# Side-chain swaps in a nanobody modelled against a Thermoproteaceae short-chain dehydrogenase

The target was a short-chain dehydrogenase from Thermoproteaceae.

Target sequence (possibly one domain of the protein): MGRVALVTGASSGLGKGLARELAVKGYDLVLVGRRREALEELAGELKGKYNVDAWAIDQDLSDLGKVSELVGKVKNLGVKVNVLVNNAGMGIYGPLSELNETDIVRVVNLNYIAPILLIKGFLGDLAGERGCVVNVTSLAAHIPVPWFGIYTSTKAALANITDALRIELKPLGIRVIGVYPGYMRTNFHNNTIVSSTALRARGSPMGPVMGIL

Starting nanobody, numbered sequentially along the chain: EVQLQASGGGLVQAGGSLRLSCAASGRTGSLFVYAWFRQAPGKEREFVTAILWFDGSTSYTDSVKGRFTISRDNAKNTVYLEMNSLKPEDTAVYYCATATVVPFDGIDAPEAYEYWGQGTQVTVSS

The two are predicted to dock like this:
């Protein structure tokens, strides 16, 4: 049994790319997202190309009861999570007076609370063999923009707790890493600033992380 | 309420170009993302491209990368799809769609989108 990486938001974009890079490094993958068919397609690709195990679990992590269900489902696979990639995210934009209260809650749950609950739920697995948590944040976390404040606040909160947990969890042998996908002018997944070029000069968003792992 | 009006379709020879427009009206101030989907006869609606309204970030399905470009005009509340090097397999009804809230790993899923325009037909002859 190889080391296992769990990736949220895995069905497209950055999460899909991170899952592939982890498979190249020989990690078995737990792929989490909302679109079962896309996750199963990716799982098949990873198994076929990289000779790793891969599991697809469709789960809506904006619903916090589903977060605890996910932890249970992963434990029932009989695997130990060595790397937890909190990449799932949800954007919201508009005047506060027009935003749906349920959507505000879902964005906070998905972007901020679910990562924390997943770290907590896998804490035992992550301790021990030098486990790693990767929280995908955003450079927008530091920019207050009218009508975008809910989203940017959740990413600022995630960045802050990432820094706090890095200190708190270090004695347990757990590394905690914040990833700030590149320049906001481009797509969140493979922007050219991120660029992939700057990241390819230093590696992908996971490059520094993969060196530690 | 948001209304989307897609236009600009037509008949074009393979290798040709078209520009589609999607004009948004109504309560457009809280729209996070615009996307184009397409549906060929007998097939399911498939993702083509999306643009995030806030920062202009884009995403494309692989079969159109390098040929199609999505762009926006904030003053007109309009999204464009420039389609170049068109192929017969690009023949479809093209739909624009938008939403206030979207999961980033579901941008290519039709169920993530709240409002849909009427389609515009693109036909590429060989």

All structures and binding effects here were computed, so they are presumably reasonable guesses but not measured results.

## P103W and G106A

P103W with G106A in the binder's CDR3 was expected to raise affinity for the target. The starting design could not be placed reliably, whereas this mutant settled with W103 against target R34, D60, S62, M90 and L110. Binder A106 only grazed target S12, R34 and R35. The broad indole ring plausibly supplied an anchor, although the swaps were not tested separately. Both were carried forward.

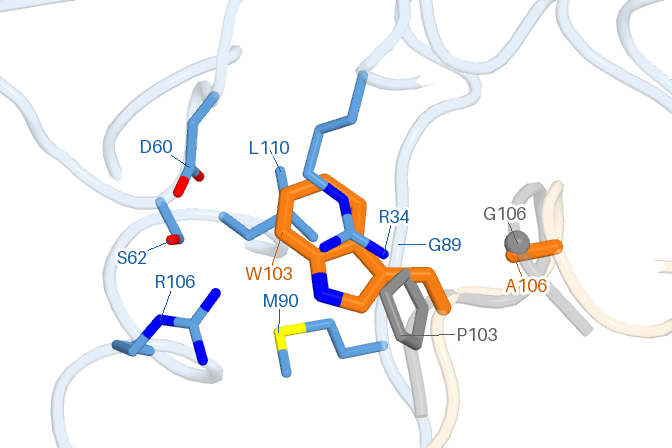
P103W and G106A near target R34, D60, S62, M90 and L110, with old side chains in gray, new ones in orange and target residues in blue. Only one of the repeated predictions is pictured each time, with dashes for its possible hydrogen bonds; the discussion ignores those that don't recur across predictions.

## F32M and F104K

Probably, F32M with F104K left the binder holding the target far less tightly than the best design so far. In CDR1, F32 had rested on target G91, I92 and Y93. In CDR3, F104 had lain against target G89, M90, G91 and Y151, with a backbone-to-backbone hydrogen bond to G89. The mutant had no dependable placement. A charged lysine may have suited this largely nonpolar site poorly, but F32M could also have contributed. Neither swap was kept.

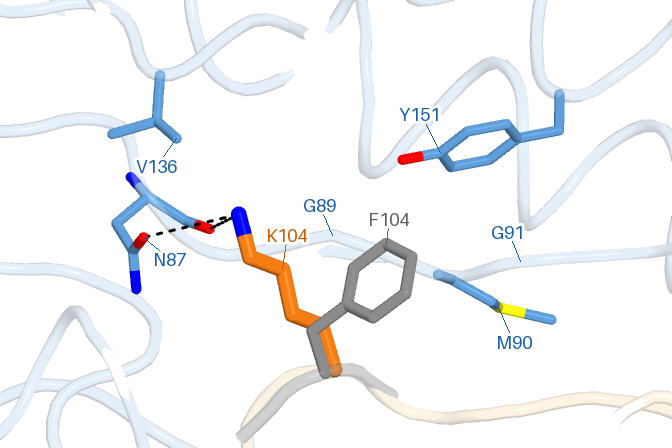
F104K beside target G89, M90, G91 and Y151.

## F54W and W103L

The F54W/W103L mutant's engagement with the target likely faded. In CDR2, binder F54 had touched target A140, I143 and F148, and tryptophan traded I143 for Y93. Binder L103 retained target R34 and M90 but no longer reached D60, S62 or L110. Incomplete coverage by the smaller leucine was a plausible cause, though the effect of F54W could not be separated. Both swaps were dropped.

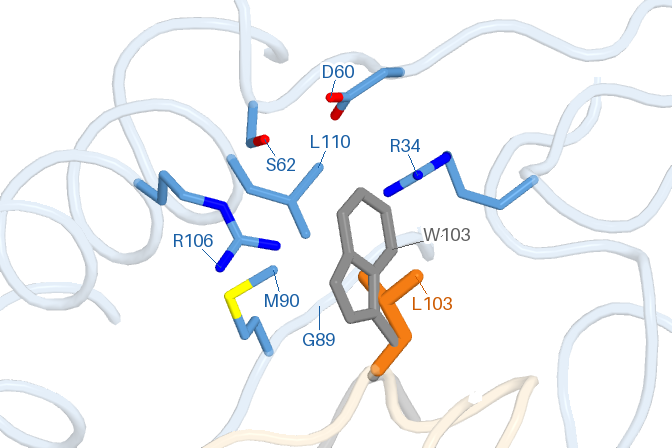
W103L among target R34, D60, S62, M90 and L110.

## F54G and D105T

F54G with D105T was predicted to be strongly unfavorable for binding. Binder D105 had sat against target G9 and S11, hydrogen bonding to the side chain and backbone of S11, while its own backbone bonded to S12 and R35. Threonine lacked the carboxylate, and glycine removed the ring that had covered target A140, I143 and F148. Either loss might explain why the mutant could not be positioned with confidence, and it was discarded.

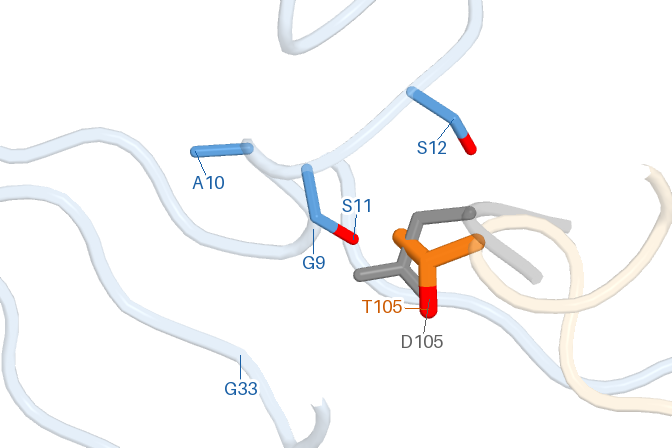
D105T beside target G9, A10, S11 and S12.

## V102I and D105Y

V102I with D105Y in CDR3 was expected to lower affinity sharply. Binder V102 had formed a backbone-to-backbone hydrogen bond with target G91, which isoleucine could in principle preserve. Tyrosine, however, put a bulky neutral ring where aspartate had fitted the target's G9–S12 loop. No reliable complex emerged, and neither swap was retained. This result and the preceding one suggested a preference for aspartate at binder position 105, without isolating it.

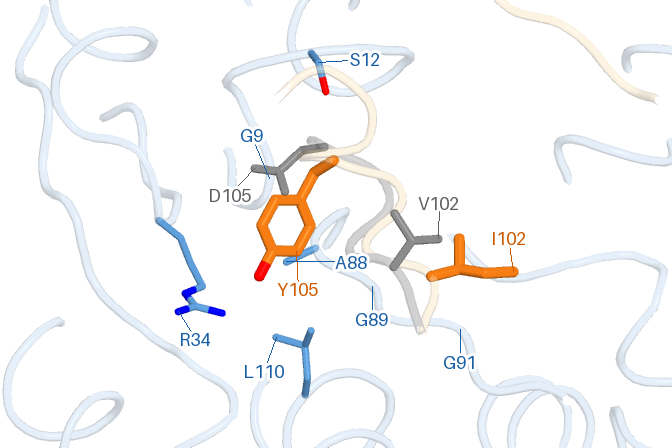
D105Y and V102I near target G9, S12, G89 and G91.

## F54I and A109E

Probably, F54I with A109E weakened the binder's hold on the target. Binder F54 had covered the nonpolar patch at target A140, I143 and F148, and binder A109 in CDR3 had leaned on target R35. Isoleucine remained hydrophobic and glutamate might have paired with the arginine, yet the mutant's placement was uncertain. With no contacts to inspect, the cause stayed unresolved. Both swaps were set aside.

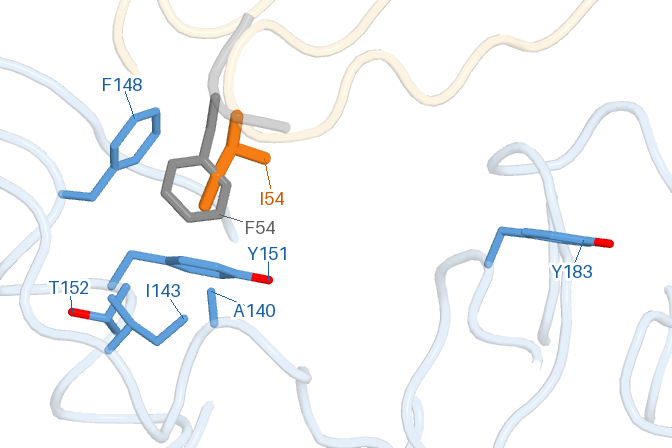
F54I near target A140, I143 and F148.

## F54P and D55F

The F54P/D55F mutant's engagement with the target likely intensified. Binder P54 gave up target A140 and I143, kept F148 and added Y93. Binder D55 had touched only target Y183, whereas F55 also covered A140 and F148. The aromatic ring had effectively moved one step along CDR2, replacing a charge beside a hydrophobic surface. This suggested that either position could supply the ring. The pair entered the best design so far.

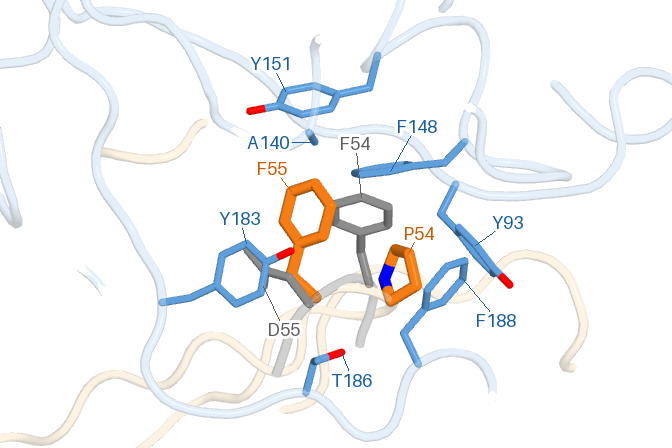
F54P and D55F near target Y93, A140, F148 and Y183.

## F55I and F104Y

F55I with F104Y was predicted to be unfavorable for binding. Binder I55 retained target F148 but lost A140 and Y183. Binder Y104 preserved the backbone bond to target G89 and the contacts with G89, M90 and Y151. It added a hydrogen bond to Y151 but lost contact with G91. The new bond apparently did not offset the reduced packing, though the cost could not be assigned to either swap. Neither was kept.

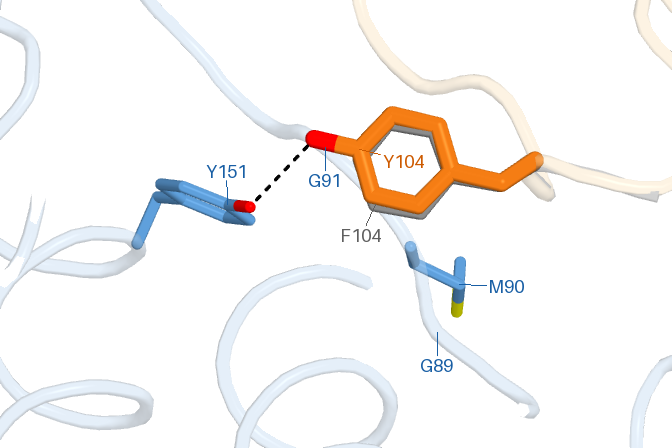
F104Y beside target G89, M90, G91 and Y151.

## A112E

A112E in the binder was expected to raise affinity. This CDR3 alanine had made no persistent contact, whereas glutamate formed a salt bridge with target R34. Elsewhere, binder W53 gained a hydrogen bond to target Y93, and binder A106 settled against target R35. As the only swap, A112E accounted for the predicted gain, most plausibly through charge pairing. It was carried forward.

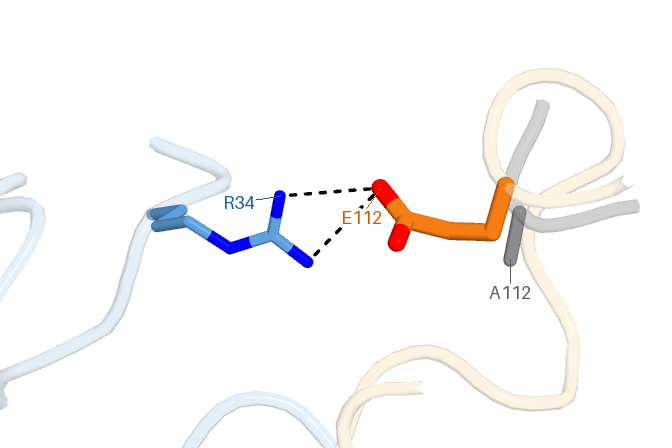
A112E beside target R34.

## W103P and E112D

Probably, W103P with E112D left the binder attached much less tightly. Binder D112 still formed the salt bridge with target R34. Binder P103, however, touched only target R34 and M90, leaving D60, S62 and L110 uncovered, and binder A106 lost its contact with target R35. Because the charge pair survived, removal of the indole was the likelier cause. Both swaps were rejected.

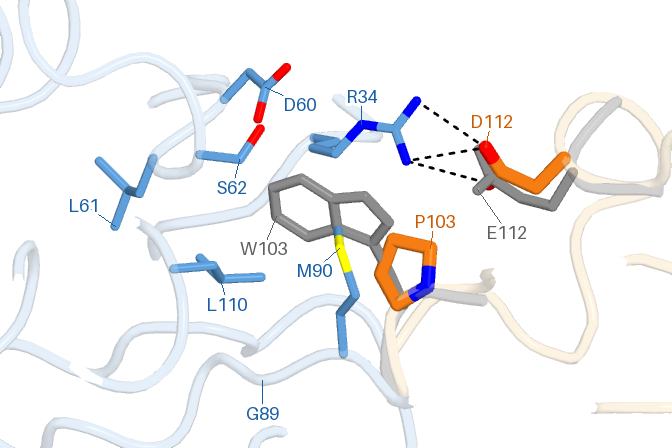
W103P and E112D near target R34, D60, S62, M90 and L110.

## L31G and E112L

The L31G/E112L mutant's engagement with the target likely diminished. In CDR1, L31 had only brushed target Y93. The binder shifted in the mutant, and both G31 and binder T100 formed backbone-to-backbone hydrogen bonds with Y93. Binder L112 could not form a salt bridge and scarcely reached target R34. Losing that charge pair may have outweighed the new bonds, and the mutant was not pursued.

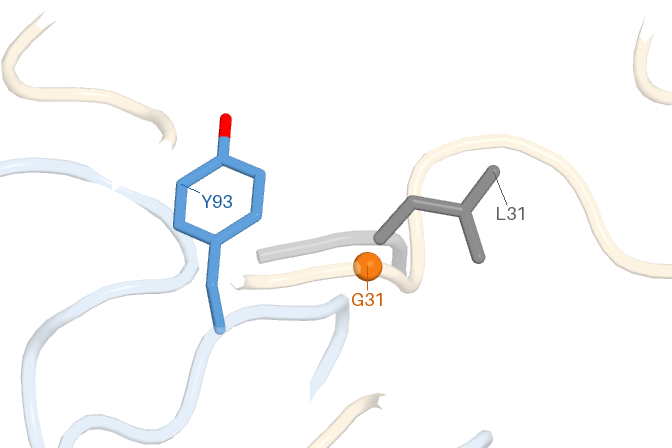
L31G beside target Y93.

## L31S and F55L

L31S with F55L was predicted to have essentially no effect on binding. Binder S31, like leucine, made only marginal contact with target Y93. Binder F55 had by then rested on target A140, V145 and F148, of which L55 kept only F148. Binder T100 gained a backbone-to-backbone bond with target Y93, while binder A109 lost contact with target R35. These changes may have offset one another, so a ring at position 55 did not appear indispensable. The best design so far was unchanged.

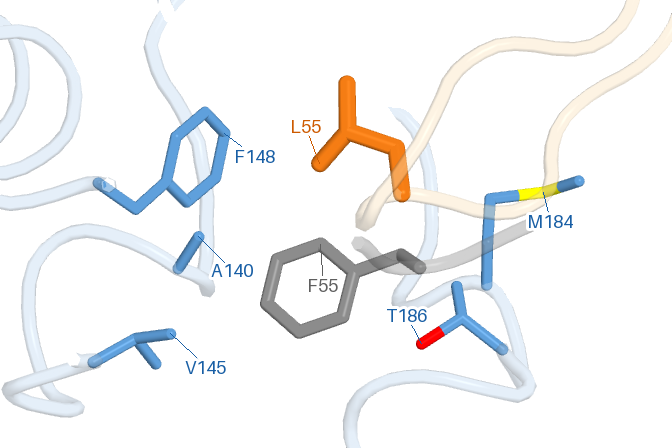
F55L near target A140, V145 and F148.

## T58W

T58W in CDR2 was expected to lower affinity. Threonine had grazed target R185, and tryptophan did no more than graze target P205. The binder shifted, bringing its F55 against target Y151 and its D108 into a hydrogen bond with target S12. Meanwhile F55 lost target A140, and binder W53 lost its hydrogen bond to target Y93. The added bulk seemed to disturb the interface without finding a surface of its own. The swap was dropped.

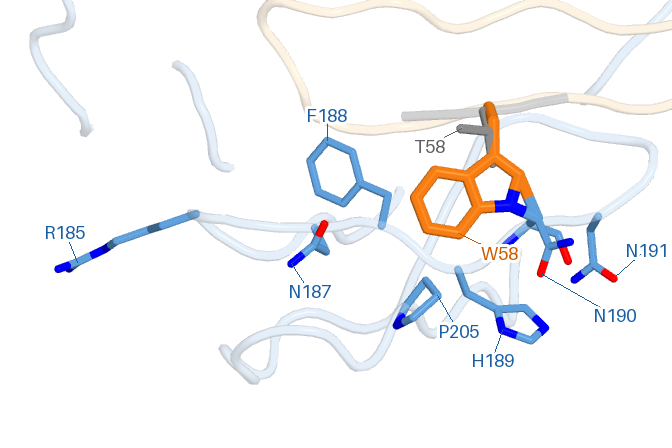
T58W near target R185, F188 and P205.

## P54F and W103P

Probably, P54F with W103P loosened the binder's hold considerably. Binder F54 added target V145 and F188 to proline's contacts with Y93 and F148, and binder F55 reached target Y151. However, binder P103 again lost target D60, S62 and L110. Binder W53 also lost its packing and hydrogen bond with target Y93, and binder S30 its bond to target E98. A large predicted loss in both W103P mutants pointed to the tryptophan, although P54F may have unsettled its neighbors. Neither swap was retained.

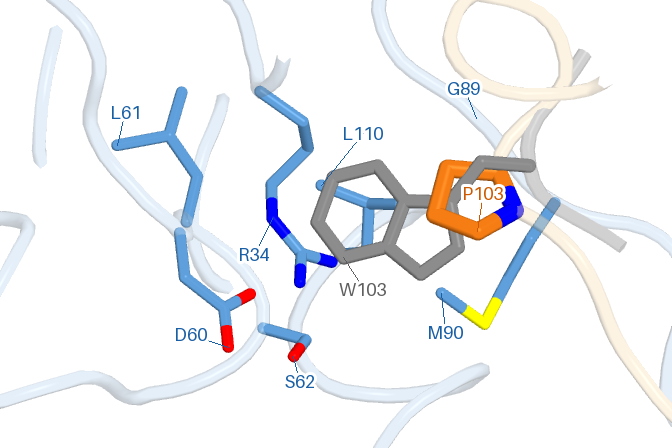
W103P among target R34, D60, S62, M90 and L110.

## G29S and F32V

The G29S/F32V mutant's engagement with the target likely strengthened. In CDR1, G29 had only skimmed target Y93, G94, P95, E98 and W147. Serine nestled against P95 and W147 and hydrogen bonded to E98. Binder V32 kept phenylalanine's contacts with target G91 and Y93 and exchanged F148 for I92, while binder V102 gained packing against target G91. The new hydroxyl and a closer fit around the smaller valine may both have helped. Both swaps were kept.

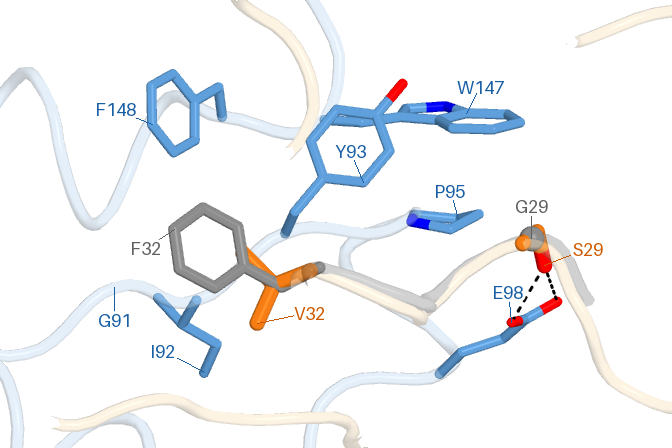
F32V and G29S near target G91, I92, Y93, P95, E98 and W147.

## The resulting design

The best design overall carried G29S, F32V, F54P, D55F, P103W, G106A and A112E. It had a confidently modelled interface and was predicted to bind far better than the start.

Final sequence: EVQLQASGGGLVQAGGSLRLSCAASGRTSSLVVYAWFRQAPGKEREFVTAILWPFGSTSYTDSVKGRFTISRDNAKNTVYLEMNSLKPEDTAVYYCATATVVWFDAIDAPEEYEYWGQGTQVTVSS

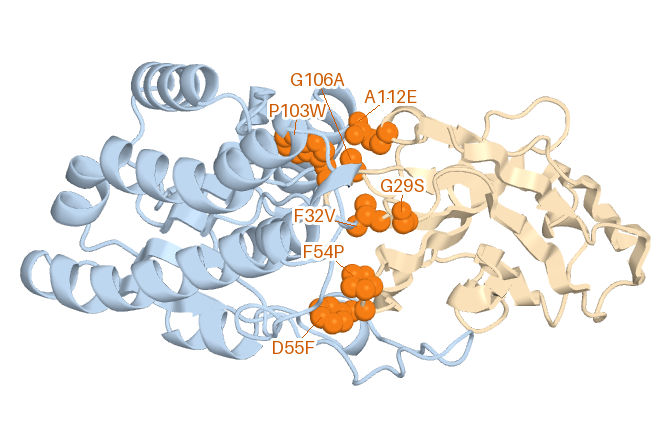
The whole final complex, with the target in pale blue, the binder in pale orange and side chains that differ from the start as orange spheres.

## What this target wants from a binder

The predictions favored a CDR3 built around W103, F104 and D105. Tryptophan spanned target R34, D60, S62, M90 and L110, phenylalanine lay against G89–G91 and Y151, and aspartate hydrogen bonded to the G9–S12 loop. The backbones of binder V102 and F104 bonded to target G91 and G89. Acidic side chains at binder 112 and 108 paired with target R34 and R35, and the alanines at binder 106 and 109 fitted against R35.

In CDR2, the models favored binder W53 and P54 against target Y93, with a hydrophobic residue at 55. Phenylalanine there gave the widest coverage, reaching target A140, V145, F148, Y183 and F188. In CDR1, they favored a compact V32 against target G91–Y93 and polar partners for target E98, supplied by binder R27, S29 and S30.

The predictions argued against shrinking binder W103, replacing F104 or D105, removing the charge at 112, or placing tryptophan at 58. Only A112E and T58W were tested alone, so the remaining preferences were inferred from paired swaps and modelled contacts.